Student: Which surface does this nanobody cover on YqfC, a sporulation protein from Bacillota?

The target: MGDIMLKDLRTYILENEFKINILIGKIDIVNYIEIDHFDDTKIMVRYEKGLVVIKGENLTISKLLNDELLILGKIKSFEFK

The starting binder: QVQLVESGGGLVQPGGSLRLSCAASGFTFDDYIMAWFRQAPGKEREGVSWLLARVGSATYVDSVKDRFTISRHNANNTVYLQMNMLKPEDTAIYYCAAGGINRPSQRPERYDYWGQGTQVTVSS

Predicted starting complex, target first:
Amino acid sequence: MGDIMLKDLRTYILENEFKINILIGKIDIVNYIEIDHFDDTKIMVRYEKGLVVIKGENLTISKLLNDELLILGKIKSFEFK
Amino acid sequence: QVQLVESGGGLVQPGGSLRLSCAASGFTFDDYIMAWFRQAPGKEREGVSWLLARVGSATYVDSVKDRFTISRHNANNTVYLQMNMLKPEDTAIYYCAAGGINRPSQRPERYDYWGQGTQVTVSS
Repeated sequence: MGDIMLKDLRTYILENEFKINILIGKIDIVNYIEIDHFDDTKIMVRYEKGLVVIKGENLTISKLLNDELLILGKIKSFEFK
Repeated sequence: QVQLVESGGGLVQPGGSLRLSCAASGFTFDDYIMAWFRQAPGKEREGVSWLLARVGSATYVDSVKDRFTISRHNANNTVYLQMNMLKPEDTAIYYCAAGGINRPSQRPERYDYWGQGTQVTVSS
């Protein structure tokens, strides 16, 4: 009982956690709240504690779901605000 | 056949409100950025507002922030621009446009489909 409940809570936390997965030529953002800005040089994504600003060149949105955003392109920087 | 048709323009006094509509046909706009651009006499076409239609996320040019709201209505494939606290500087022909999310941009040349425009005049 207790182990199952703790495992379920851990899984729930991990599945709902805001994450940025950085891959070669890709940034996958999971569990974002809102997309505040989007163009081919800058994408701004809101999460619980602030804002992530992604800057680059030829940015594209390859996947767009309510809880997942996949960005392709030449990523120059990102900044937590 | 893809078509965008704007409506809702007109003459309004400063401080007034208008709601523009953009009815889309010939495609579903979930994988598009739906946008409003405007062009005043003698000026270049400029961006006003942009909507990631699938998720409802929006951005605005600074001059209309907190006064204009872009939104969509899923059932009738329509995008709206609610314009409040209108100023004479907002006088322009307003255009609805659509471009793919695979090339997100605020620049008009990145938009594939355009409406004919609707006139908004803000005057005393």

Tutor: Mostly strands, where the target's hydrophobic I35, F38, I61 and L64 are flanked by acidic E34, D36, D39 and D40. The binder meets them mainly with CDR2 and CDR3, numbered sequentially along the chain. All structures and outcomes here are computed, with no affinity measured.

Student: I can only afford variants that improve binding. Does L51->I/I101->N/R107->I qualify?

Tutor: No, predicted binding falls. Binder position 51 only grazes target F38 either way. In CDR3, I101 packs against target I61 and L64 and makes a backbone hydrogen bond with I61, whereas polar N101 hardly reaches I61. R107's salt bridge to target D40 also goes, so the cause is not isolated.

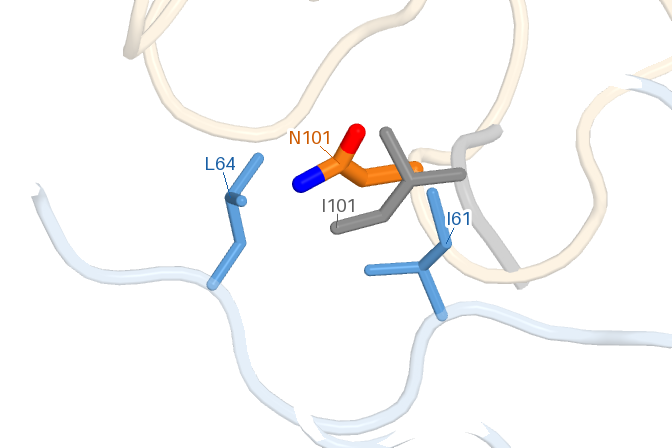
I101->N beside target I61 and L64, with the old side chain gray, the new one orange and target residues blue. These views use one predicted model apiece and draw its polar contacts as dashes; the discussion ignores those that don't recur across predictions.

Student: Does S57->E hold the target more firmly than the parent sequence, our best so far?

Tutor: Far less firmly, by prediction, with no reliable pose. In CDR2, S57 hydrogen-bonds to target E34 and rests against I35. Glutamate is probably too long, and brings negative charge toward an acid.

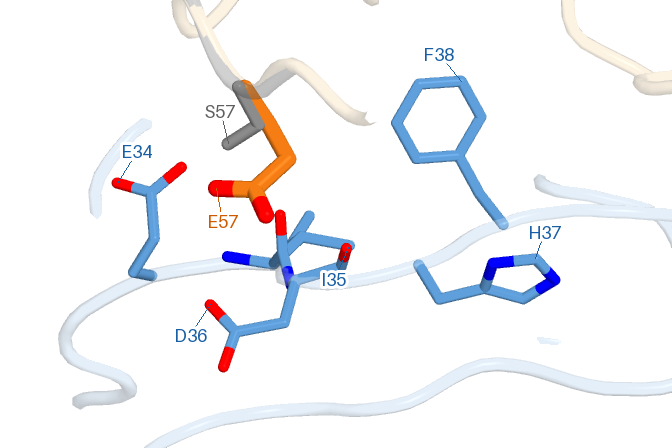
S57->E laid onto the parent's pose, near target E34, I35 and D36.

Student: Does L52->Q damage the interface?

Tutor: Yes, modelled binding suffers badly and the pose is uncertain. L52 in CDR2 nestles among target I35, F38, I61 and L64, a greasy patch likely to suit a polar amide poorly.

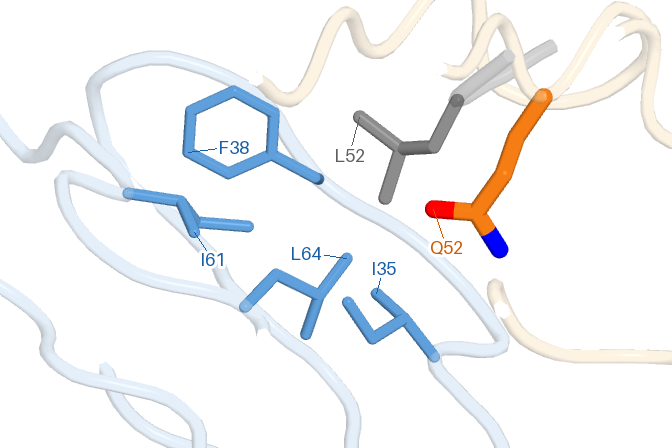
L52->Q among target I35, F38, I61 and L64.

Student: Is binding diminished with R54->K/P104->Y?

Tutor: Greatly, in the prediction, leaving no trustworthy pose. R54 in CDR2 lies against target L64. P104 in CDR3 contacts target D39, L59 and T60, and its backbone bonds to D40's. Tyrosine may be too bulky there, but either replacement could be responsible.

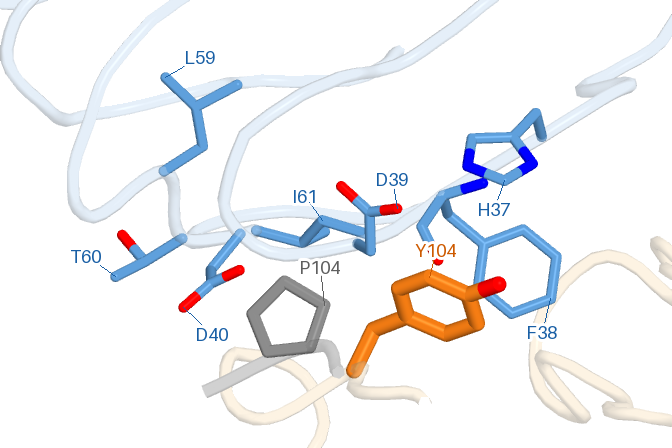
P104->Y laid onto the parent's pose, near target D39, D40, L59 and T60.

Student: Does N102->G/P104->R qualify as an improvement?

Tutor: No, expected binding plunges and no convincing pose emerges. N102 only brushes target T60 and I61. Glycine could loosen CDR3, or charged arginine could fit badly beside target L59.

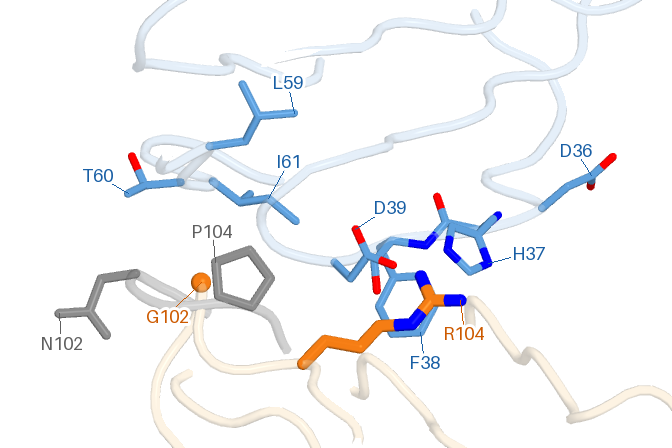
N102->G/P104->R laid onto the parent's pose, near target D39, L59, T60 and I61.

Student: Is the grip firmer with W50->N/S57->M?

Tutor: It is predicted to be far weaker, without a dependable pose. The variant gives up both W50's aromatic packing on target F38 and the S57 hydroxyl that bonds to target E34. Either loss might matter.

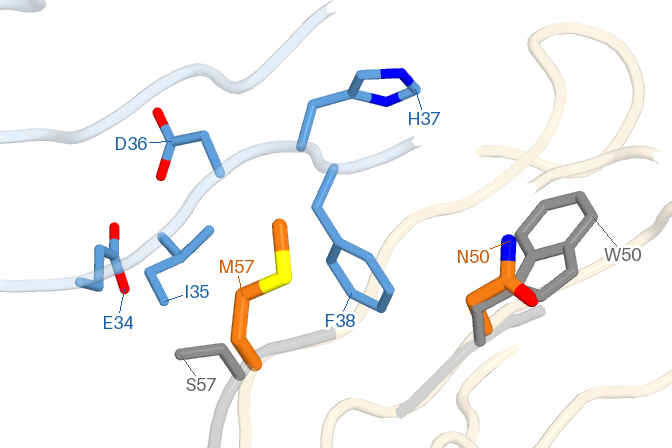
W50->N/S57->M near target E34, I35 and F38.

Student: Would R54->T/N102->L harm the interface?

Tutor: Yes, severely in the model, which cannot settle on a pose. Threonine may fall short of target L64, which R54 reaches, while leucine changes a position at the edge of target T60 and I61. Their effects cannot be separated.

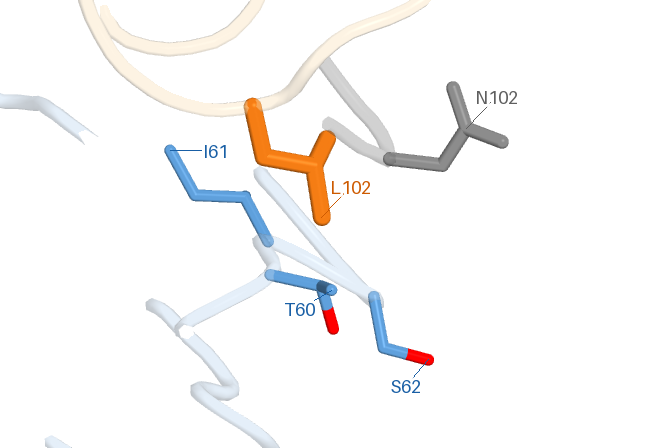
N102->L laid onto the parent's pose, near target T60, I61 and S62.

Student: Does L52->P diminish binding?

Tutor: Yes, sharply by prediction, and the pose is doubtful. Proline is nonpolar, but probably lacks leucine's reach into the target's hydrophobic patch and may distort CDR2.

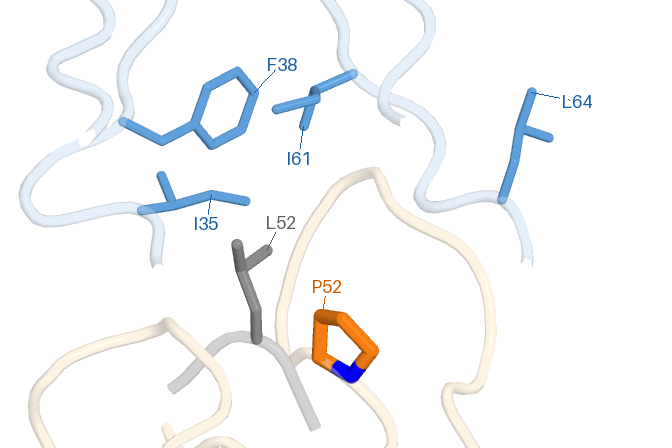
L52->P among target I35, F38, I61 and L64.

Student: Does V55->Y earn a place in my budget?

Tutor: No, computed binding drops steeply, with no credible pose. V55 in CDR2 sits against target L64 and L65, where a large ring may not fit.

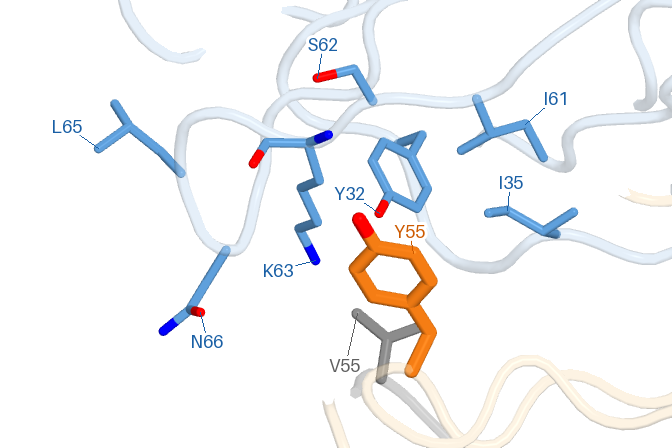
V55->Y near target Y32, L65 and N66.

Student: I'm curious whether L52->I binds more firmly.

Tutor: Less firmly, the prediction says. I52 keeps target F38 but loses I35, I61 and L64. The hydrogen bonds from binder S57, T59 and I101 also disappear. Isoleucine branches nearer the backbone, so shape seems to matter as well as greasiness.

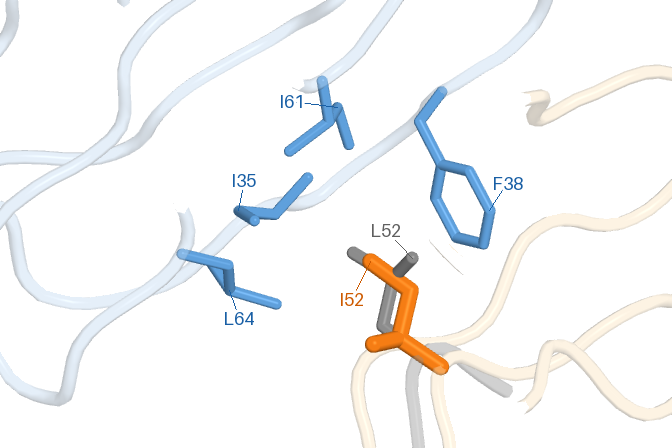
L52->I among target I35, F38, I61 and L64.

Student: Does L51->V/N102->D/R107->K hurt the interface?

Tutor: No, predicted binding benefits, and this becomes the parent sequence. Positions 51 and 102 still only skim the target, and K107 loses the salt bridge to target D40. Binder W50 and T59 gain hydrogen bonds to target F38's backbone, and T59 trades its bond to D36 for packing on H37. Those shifts also accompany the weaker first variant, so the contacts don't explain the gain.

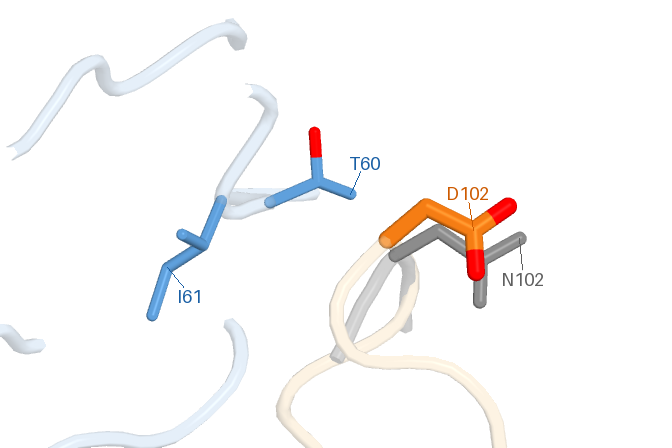
N102->D beside target T60 and I61.

Student: Is binding reduced with W50->E/D102->G?

Tutor: Yes, in the model. E50 still touches target F38 but loses the hydrogen bond to its backbone, and binder T59 leaves target H37. G102 remains peripheral. An acid is plausibly a poorer partner for F38 than tryptophan, though glycine may contribute.

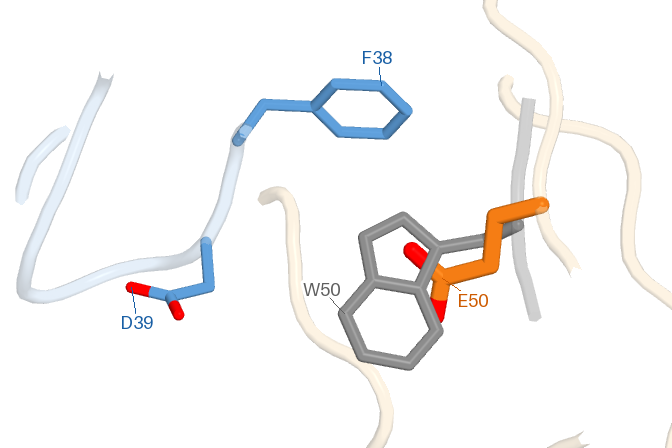
W50->E beside target F38 and D39.

Student: Does P104->L count as an improvement?

Tutor: It does: predicted binding rises, and the replacement is carried forward. In this parent, P104 packs only on target T60. Leucine spreads across D39, D40, I43, L59, T60 and I61, although binder W50 loses its hydrogen bond. A medium-sized aliphatic side chain apparently fills this space well.

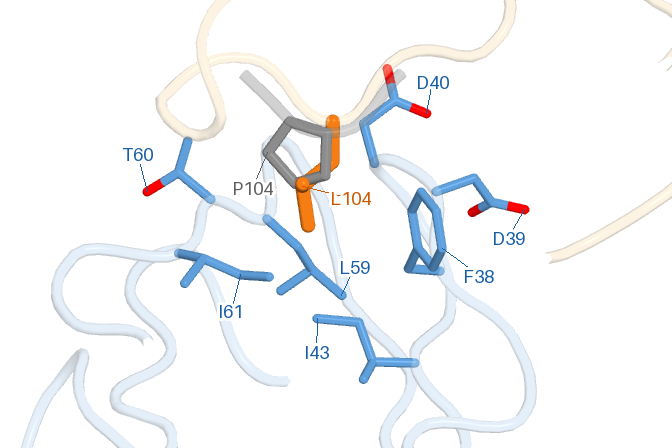
P104->L among target D39, D40, I43, L59, T60 and I61.

Student: Does V55->Y/S105->W tighten the hold?

Tutor: No, the computed hold is much looser and the pose unreliable. S105 scarcely meets target D40. Tyrosine again displaces valine from beside target L64, which may suffice to explain the drop, given its earlier showing alone.

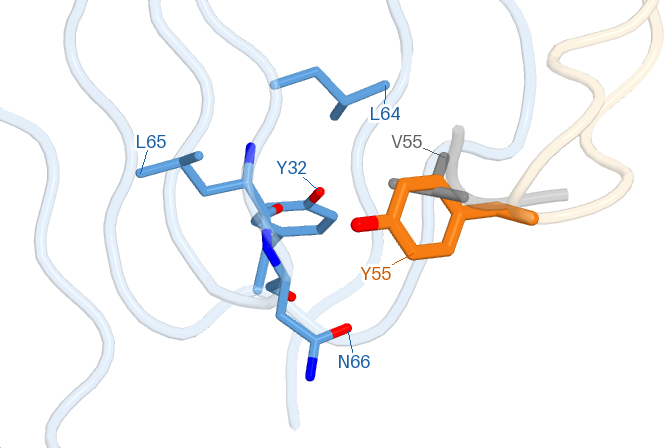
V55->Y near target Y32, L64, L65 and N66.

Student: Does the interface suffer with V55->N/T59->I?

Tutor: Yes, heavily by prediction, with no clear pose. Asparagine puts a polar group by target L64, while isoleucine removes the T59 hydroxyl, now hydrogen-bonded to target H37. Both could be costly.

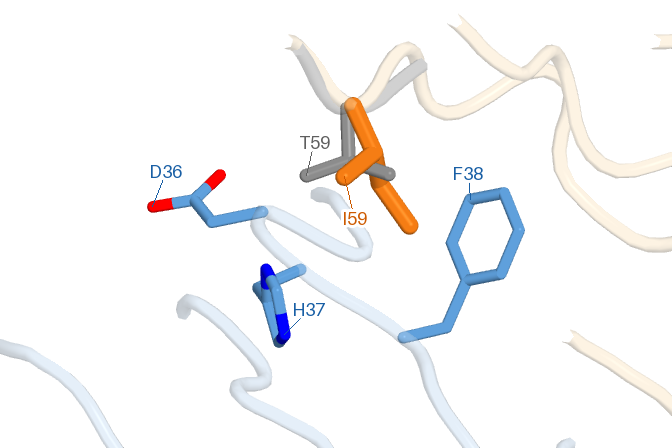
T59->I laid onto the parent's pose, near target D36, H37 and F38.

Student: Does L52->Q diminish binding in the current parent?

Tutor: Yes, modelled binding collapses again, with no secure pose. L52 still contacts the same hydrophobic patch, and the changes in CDR3 apparently cannot compensate for losing it.

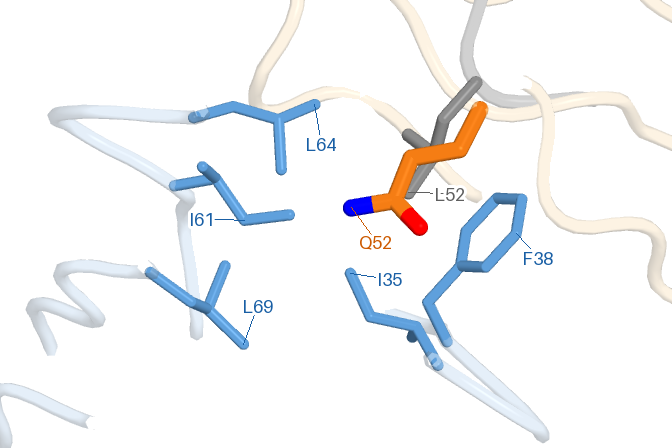
L52->Q laid onto the parent's pose, among target I35, F38, I61 and L64.

Student: Does R54->M/V55->Q qualify for my budget?

Tutor: No, expected binding falls a long way and the pose is unresolved. Both original residues lean on target L64. Glutamine may be too long and polar there, but methionine's part is unknown.

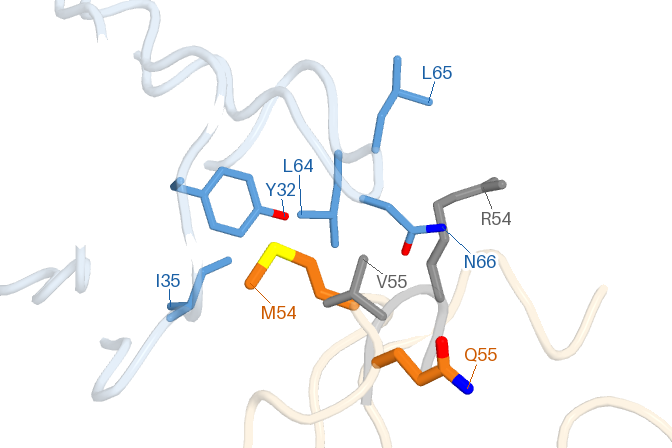
R54->M/V55->Q laid onto the parent's pose, near target L64, L65 and N66.

Student: Is the target bound more firmly with I101->L/Q106->R?

Tutor: Yes, by prediction, and both replacements are kept. L101 retains the backbone bond and packing with target I61 and adds L64, which I101 no longer contacts in this parent. R106 stays against target D39 and hydrogen-bonds to H37, where Q106 bonded to F38's backbone. Fuller packing or positive charge near an acid could help, but neither is isolated.

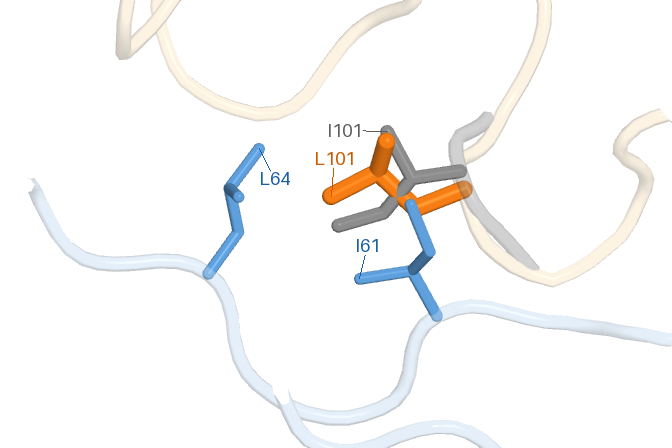
I101->L beside target I61 and L64.

Student: Which design is best overall?

Tutor: That last one, carrying L51->V/I101->L/N102->D/P104->L/Q106->R/R107->K. It is predicted to bind far better than the start, with a confidently modelled interface.

Its sequence: QVQLVESGGGLVQPGGSLRLSCAASGFTFDDYIMAWFRQAPGKEREGVSWVLARVGSATYVDSVKDRFTISRHNANNTVYLQMNMLKPEDTAIYYCAAGGLDRLSRKPERYDYWGQGTQVTVSS

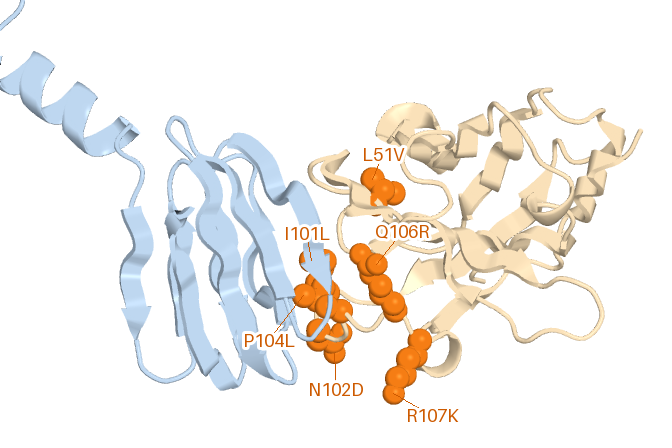
The final complex, with the target pale blue, the binder pale orange and side chains differing from the start as orange spheres.

Student: What does this target want from a binder?

Tutor: The predictions favor well-fitted aliphatic side chains: leucine at binder position 52 against target F38, I61 and L64, compact valine at 55 against L64, and leucine at 104 reaching I43, L59 and I61. They favor small S57 bonding to target E34.

With less certainty, since these positions change only in combinations, they favor W50 on target F38, R54 on L64, T59 and R106 bonding to H37, and an aliphatic residue at 101 whose backbone pairs with I61. Binder R107's salt bridge appears dispensable.

They argue against glutamine, proline or even isoleucine at 52, tyrosine at 55 and glutamate at 57, and more tentatively against polar amides at 55 and tyrosine or arginine at 104.